Designing a minibinder for a Pediococcus acidilactici transposase family protein

Target, which may be one domain of the protein: MSTKTQLKTDNNISRTVITQDYVLKSDSNIKILKVLEESKTFRTIGKLAYRLTTCSYCHQHSMVKKGFRTVYIRDIPFNNKPVIIQLAKQRFLCCACHHSIIAQT

Starting binder, 86 residues: QINKEYIFKLLSFRLRKSKDGKYLDAKLELKDENGNIYSYDAFAEPVGKGPRELYSRVIDKNGNPTKYYQKQFFLIVRALIVIIFQ

The predicted pose of the binder on its target:
């Protein structure tokens, strides 16, 4: 498997040339729900979510879903209009130790 | 067609530099809500030409659009890349 160290990125995906393969072969937790063309922007709506039952802090099987955190990510423009990615990330709460976790790729 | 609701789940993603170093090769597998599997293969030039190369992959050798010739596929592919590497 290629590693993340093979990619050079910033807050927006870089067009930097990648020296080795990057491969993601597992069933992904990412869904693209809508693509919208607004008057001044393109907006893509996505969701990052998965099942999580075991807390990594206390090791109890006590994780529950607790809403979403929405982040807005600016990408390179398309057809001279800004592109915004609106990503809903699943929040989880441990009912035993009260630690919160946000879904990650 | 833009402003349309649909669901694509990313099954796999591969991004690599071409052997001659001139291009990025992106290969994606997507699954729609009905279980259909789509492969999207794009060949992007370095800096300044990537978006056009992604569109050029959805036109066949005779100049006719394939089923992937849509602005939304470019935006979907870009969003998946950005989300993966955020």
């Amino acid at each position: 498997m290629s590693t993340k160290t093979q990619l050079k990125t910033d807050n927006n995906i870089s067009r930097t040339v990648i020296t080795q393969d990057y491969v993601l072969k597992s069933d992904s937790n990412i869904k693209i729900l809508k693509v919208l063309e607004e008057s001044k922007t393109f907006r893509t709506i996505g969701k990052l979510a998965y099942r999580l039952t075991t807390c990594s802090y206390c090791h109890q099987h006590s994780m529950v879903k607790k809403g979403f955190r929405t982040v807005y990510i600016r990408d390179i423009p398309f057809n001279n209009k800004p592109v915004i990615i609106q990503l809903a990330k699943q929040r989880f709460l441990c009912c035993a130790c009260h630690h919160s976790i946000i879904a990650q790729t | 067609q833009i402003n349309k609701e649909y669901i694509f789940k990313l099954l796999s993603f591969r991004l690599r530099k071409s052997k001659d170093g001139k291009y990025l090769d992106a290969k994606l597998e997507l699954k729609d809500e009905n279980g259909n599997i789509y492969s999207y293969d794009a060949f992007a030039e370095p800096v300044g030409k990537g978006p056009r190369e992604l569109y050029s992959r959805v036109i066949d050798k005779n100049g006719n659009p394939t089923k992937y010739y849509q602005k939304q596929f470019f935006l979907i592919v870009r969003a998946l890349i950005v989300i993966i590497f955020q």

The binder's first strand starts out hydrogen-bonded, backbone to backbone, to target residues from Tyr22 to Val35. Its helix lies against a mostly hydrophobic target surface that includes Ile30, Ile32, Val35, Phe42, Phe78 and Ile85. All structures here are generated by a model, and all effects on binding are computed from them rather than measured. Mutations always refer to the binder, and each variant is compared with the parent sequence, the best design up to that point.

What does R16Q+F85M do, given that binder Arg16 rests against target Asp21, and binder Phe85 against target Leu7, Thr9, Ile13 and Tyr22? Predicted binding is sharply reduced, and the model cannot place the variant reliably. Losing a positive charge beside an aspartate may contribute, but the two mutations cannot be separated.

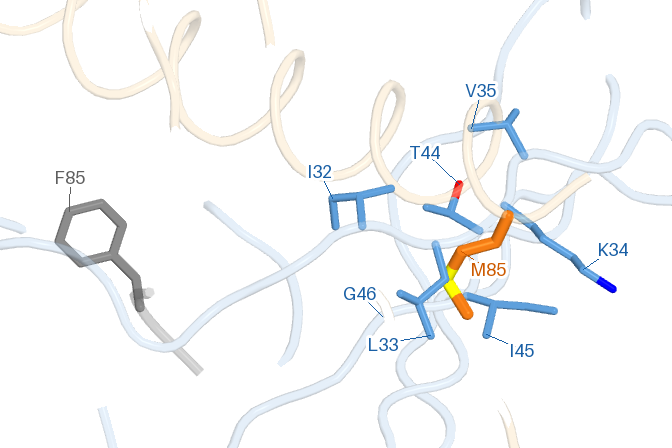
F85M is overlaid on the parent's pose near target Ile32, Val35 and Thr44, with the old side chain gray, the new one orange and target residues blue. Each close-up shows one of several predicted models, with close polar atoms joined by dashes; the text follows the consensus of the predictions, so the two can differ.

How does L11V+K17S+L75K fare? Binder Leu11 grazes target residues 24 to 28, Lys17 touches target Ile18, and Leu75 sits among target Val35, Phe42, Phe78 and Val83. The variant comes out far behind in the prediction, with no dependable pose. L75K is the likeliest cause, since it puts a charge into an oily pocket.

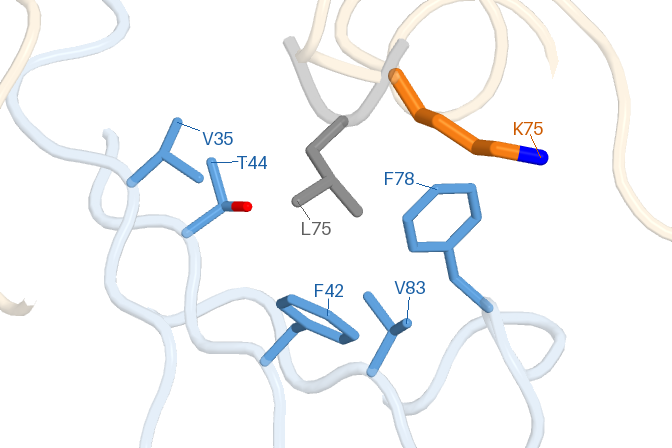
L75K is overlaid on the parent's pose among target Val35, Phe42, Phe78 and Val83.

What about K17F+V47W, where binder Lys17 touches target Ile18 and Val47 has no lasting target contact? The model rates it much less likely to bind and leaves its placement uncertain. Two new aromatic rings might crowd the interface or the fold, though the contacts do not show why it loses.

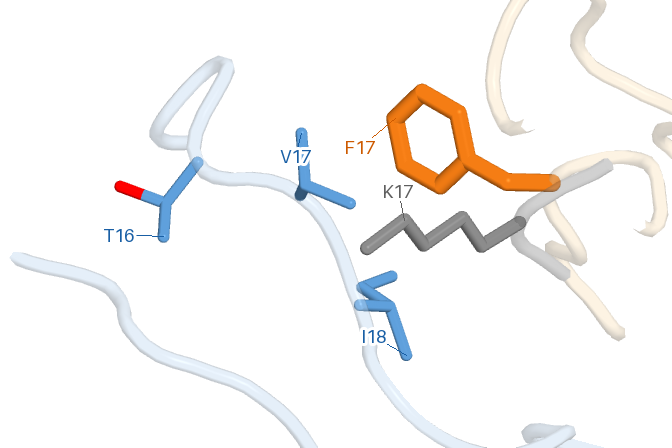
K17F is overlaid on the parent's pose beside target Thr16, Val17 and Ile18.

What follows from F74Y+F85N, with binder Phe74 lying on target Phe78, and Phe85 on target Leu7, Thr9, Ile13 and Tyr22? Predicted affinity increases greatly, and this becomes the parent sequence. Tyr74 keeps the ring contact, while Asn85 has no steady partner. The pose shifts: binder Asn3 trades its backbone bond to target Val35 for one to Glu37, and binder Lys4 and Gln1 gain backbone bonds to target Glu37 and Ser39. Giving up the phenylalanine's packing may let the strand pair more favorably, but neither mutation is tested alone.

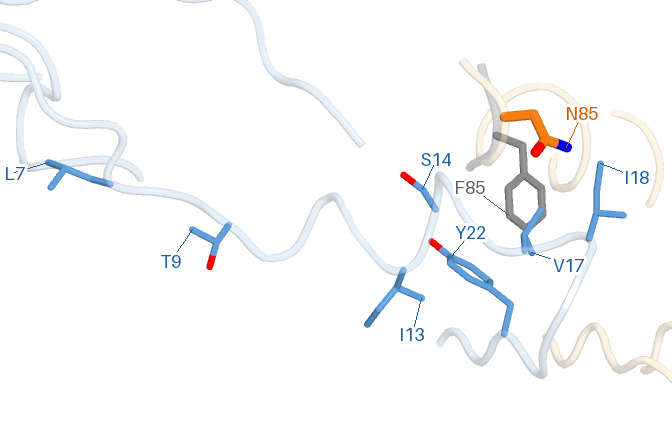
F85N is shown near target Leu7, Thr9, Ile13 and Tyr22.

Where does Y55M+A79I+L80N lead? Binder Tyr55 contacts target Phe78 and hydrogen-bonds to Asn79, Ala79 fits against target Thr44 and Ile85, and Leu80 meets target Ile32. The variant is predicted to bind far more weakly, and no clear pose emerges. Methionine lacks the tyrosine's hydroxyl, isoleucine may crowd a tight spot, and asparagine is a poor partner for a hydrophobic side chain.

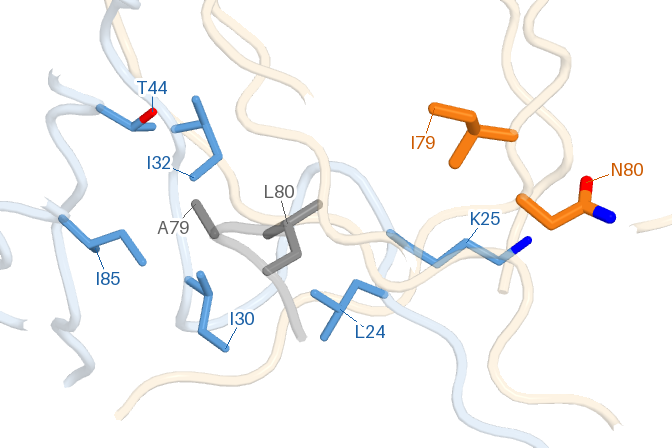
L80N and A79I are overlaid on the parent's pose near target Ile30, Ile32, Thr44 and Ile85.

What is the effect of I7L+Q86R, when binder Ile7 only brushes target Leu33 and Lys34, and Gln86 touches target Ile73 and hydrogen-bonds to Lys89? Predicted affinity decreases steeply, leaving the binder's position unresolved. Arginine beside the target lysine would replace a hydrogen bond with charge repulsion, a plausible cause.

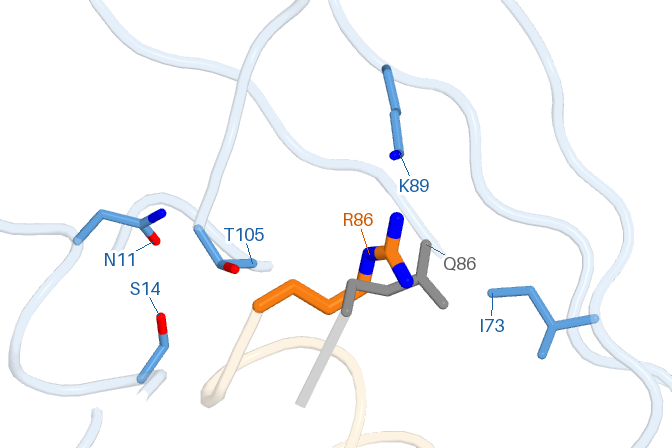
Q86R is overlaid on the parent's pose near target Ile73, Lys89 and Thr105.

How does the model judge L11K+P51D+I84K? Binder Leu11 makes a backbone bond to target Ser26, Pro51 has no regular target contact, and Ile84 leans on target Tyr22. The variant falls well behind in the prediction and has no trustworthy pose. Three charges arrive together, and the one at 84 may spoil a hydrophobic contact.

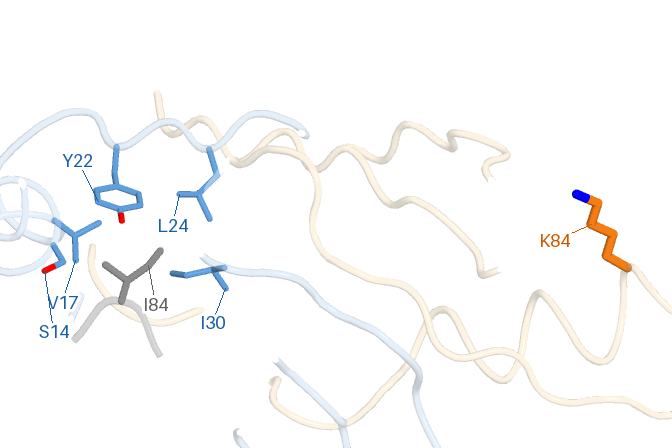
I84K is overlaid on the parent's pose near target Tyr22, Leu24 and Ile30.

What happens with L15V+Y55H+I83Q? Binder Leu15 pairs its backbone with target Tyr22, Tyr55 meets target Phe78 and Asn79, and Ile83 nestles among target Ile30, Ile85 and Leu87. Predicted binding is heavily reduced, and the model settles on no arrangement. Glutamine's amide would find little to bond with among those hydrocarbon side chains, though the other mutations may share the blame.

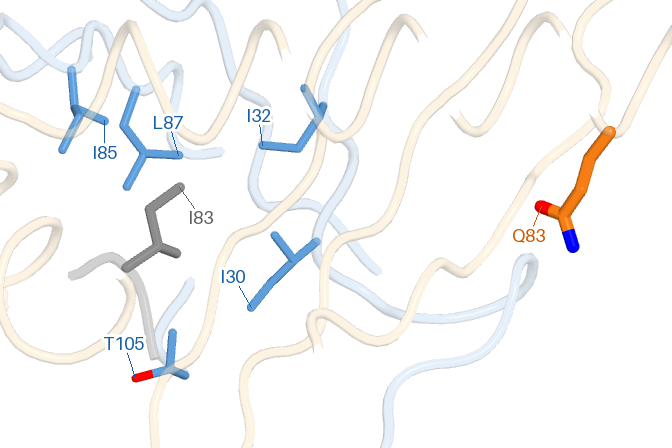
I83Q is overlaid on the parent's pose among target Ile30, Ile85 and Leu87.

And F13Y+A79S+I84K? Binder Phe13 lies against target Leu24 and bonds to its backbone, Ala79 touches target Thr44 and Ile85, and Ile84 touches target Tyr22. The variant is predicted to bind much more weakly. In the shifted pose, Tyr13 keeps its contacts, Ser79 adds a hydrogen bond to target Thr44, and Lys84 forms a salt bridge with target Asp27 in place of the Tyr22 contact. Binder Val82 also leaves target Ile73. The new polar bonds apparently do not repay the lost packing.

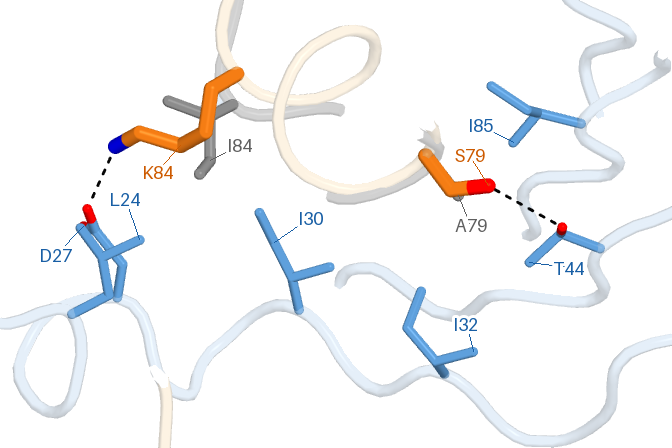
I84K and A79S are shown near target Asp27, Thr44 and Ile85, with the old binder laid onto the new pose.

What comes of N3I+F13Y+R16F, where binder Asn3 and Phe13 make backbone bonds to target Glu37 and Leu24, and Arg16 touches target Asp21? The variant comes out behind in the prediction. Ile3 keeps its bond and adds contacts with target Glu38 and Ser39, Phe16 moves to target Gln20 and Val23, and Tyr13 leaves target Leu24 for Lys25 and Asp27. Binder Phe8 gains packing, but Leu11 loses its backbone bond and Ile76 and Ile84 each lose a contact. Loosened strand pairing may outweigh the gains.

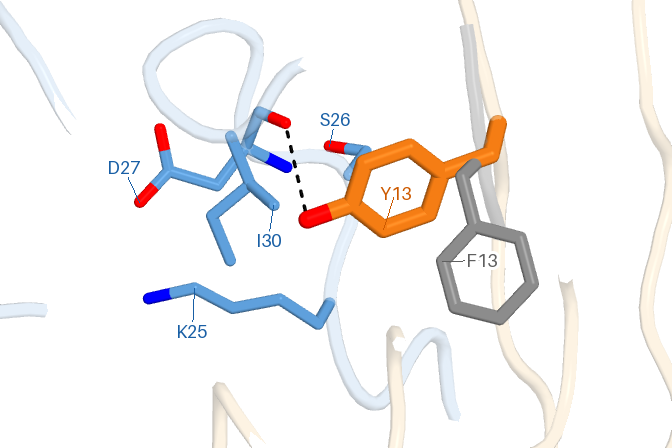
F13Y is shown near target Lys25, Ser26 and Asp27, with the old binder laid onto the new pose.

What does I7T+L30V+P51A change, when binder Ile7 just skims target Leu33 and Lys34, and Leu30 and Pro51 have no steady target contact? Predicted binding is improved, and the variant becomes the parent sequence. The new side chains touch the target no more than the old ones. The pose shifts, however, bringing binder Phe8 onto target Val35, Arg16 onto target Ile18, and Lys17 into a backbone bond with target Thr19. All three mutations lie in strands, where threonine and valine are at home and proline often is not, so the benefit may come through the binder's own sheet.

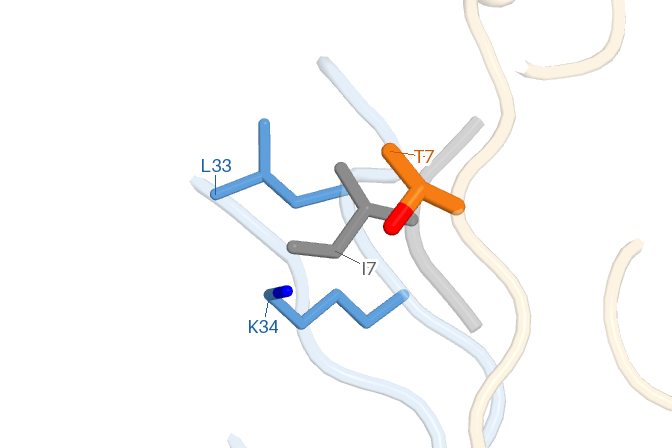
I7T is shown beside target Leu33 and Lys34.

How does L15F+E53G compare, with binder Leu15 backbone-bonded to target Tyr22 and Glu53 making no lasting target contact? Predicted affinity decreases markedly. Phe15 touches target Tyr22 but loses the backbone bond, and binder Leu11 loses its bond to target Ser26. The shifted pose brings binder Phe73 onto target Ile30, Ile85 and Leu87, while binder Lys4 and Phe8 lose packing. The bulky ring or the flexible glycine may unsettle the strand pairing.

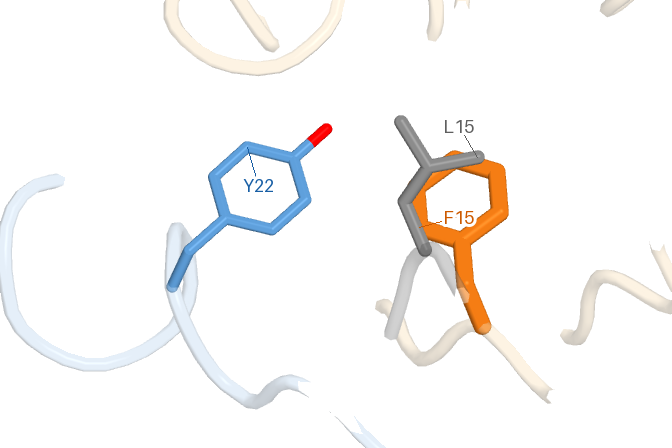
L15F is shown beside target Tyr22, with the old binder laid onto the new pose.

What about K4R+Q72Y, given that binder Lys4 lies against target Glu37 and bonds to its backbone, while Gln72 touches target Val35 and hydrogen-bonds to Glu37? Predicted binding is essentially unchanged, so the parent sequence stays. Arg4 keeps the backbone bond, though not the packing, and Tyr72 reproduces both glutamine contacts. Preserving these interactions probably explains the tie.

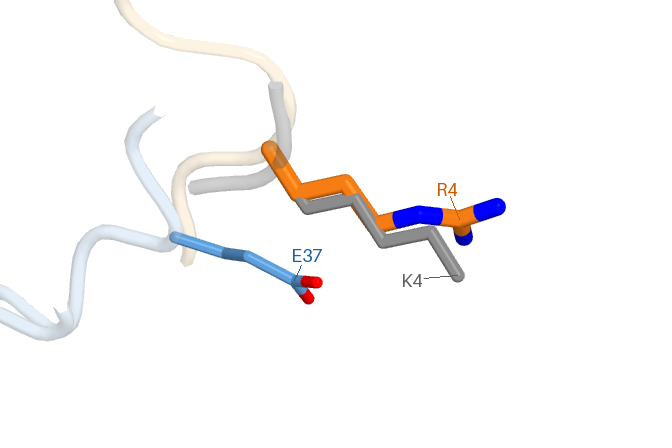
K4R is shown beside target Glu37.

Where does F8Y+Y23N land, with binder Phe8 resting on target Val35 and Tyr23 only grazing target Thr16? By the model it is far less likely to bind, and its pose is uncertain. A hydroxyl may sit poorly near the valine, or losing the ring at 23 may weaken the binder's fold.

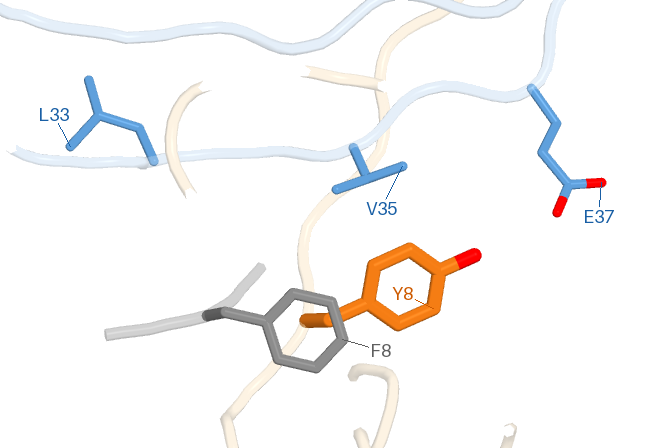
F8Y is overlaid on the parent's pose near target Leu33, Val35 and Glu37.

What results from E53Q+Q70N, at two binder positions without steady target contacts? Predicted binding is strongly reduced, with no reliable placement. The contacts do not explain this.

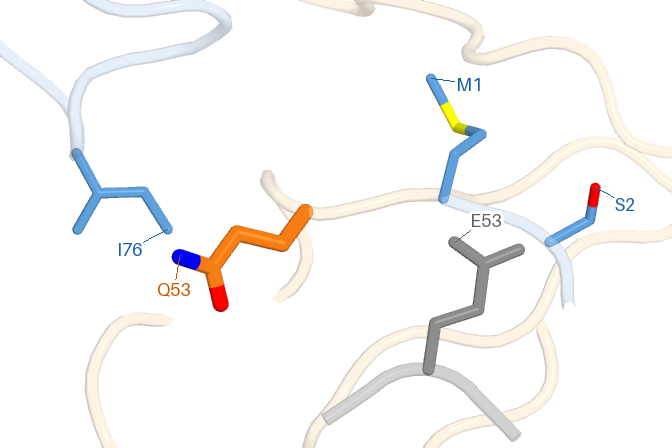
E53Q is overlaid on the parent's pose with target Met1, Ser2 and Ile76.

How does Y74M+A79L+L80F do? Binder Tyr74 lies on target Phe78, Ala79 on target Thr44 and Ile85, and Leu80 on target Ile32. The variant comes out far behind in the prediction, without a convincing pose. It removes a ring-to-ring contact and enlarges two neighboring side chains, which may keep the helix from seating.

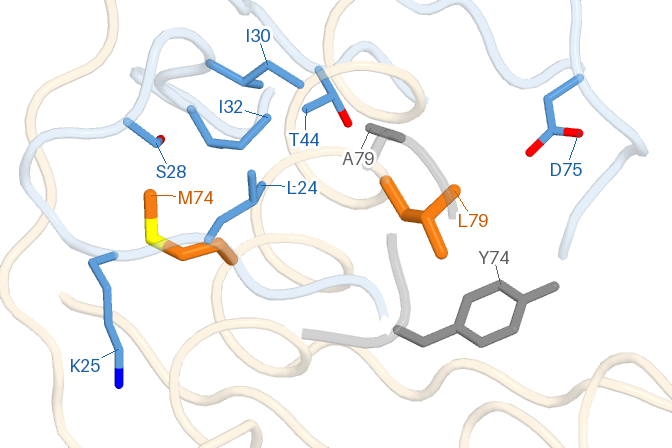
Y74M and A79L are overlaid on the parent's pose near target Ile32, Thr44 and Asp75.

What does L10V+R57T bring, where binder Leu10 lightly touches target Leu24, Ser26 and Ile30, and Arg57 has no regular target partner? Predicted affinity stays about level, and the parent sequence is kept. Val10 meets target Ile32, while Thr57 still lacks a partner. The pose shifts, costing binder Arg16 its contact with target Ile18 and Lys17 its backbone bonds to target Thr19 and Gln20. Gain and loss may roughly cancel.

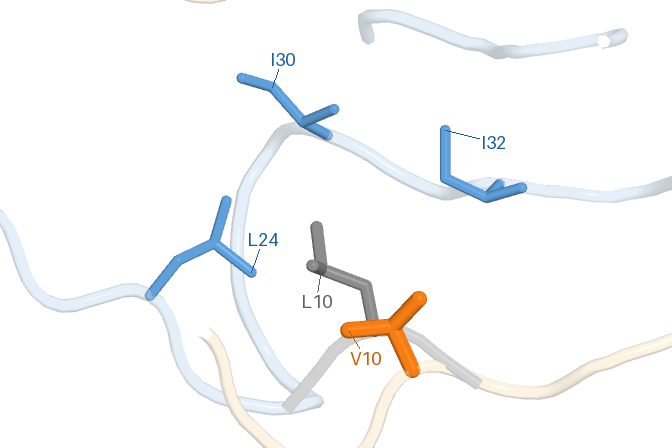
L10V is shown near target Leu24, Ile30 and Ile32.

Which design is best overall? It carries I7T+L30V+P51A+F74Y+F85N, has a confidently modelled interface, and is predicted to bind far more tightly than the start.

Its sequence: QINKEYTFKLLSFRLRKSKDGKYLDAKLEVKDENGNIYSYDAFAEPVGKGARELYSRVIDKNGNPTKYYQKQFYLIVRALIVIINQ

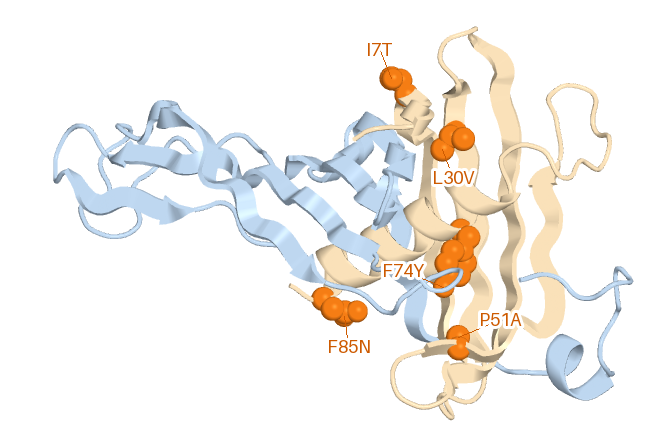
The whole final complex is shown with the target pale blue, the binder pale orange and the side chains that differ from the start as orange spheres.

What does this target want from a binder? The predictions favor a long strand with backbone bonds to target Val17, Thr19, Gln20, Tyr22, Leu24, Ser26, Val35, Glu37 and Ser39. Beside it they favor a helix with aliphatic side chains at binder 75, 76, 80 and 82 to 84, covering the target surface around Ile30, Ile32, Val35, Phe42 and Ile85. The best design also has a small alanine at 79, an aromatic ring at 74 against target Phe78, and asparagine at 85. At the margins, binder Glu5, Lys71 and Arg78 form salt bridges with target Lys34, Glu37 and Asp75.

The predictions argue against charged or polar residues on the helix's hydrophobic face, extra bulk at 79, a positive charge beside target Lys89, and changes that loosen the strand pairing. Since every variant combines mutations, these preferences are inferences. Positions with little target contact deserve attention too, as changing them moves predicted binding in both directions.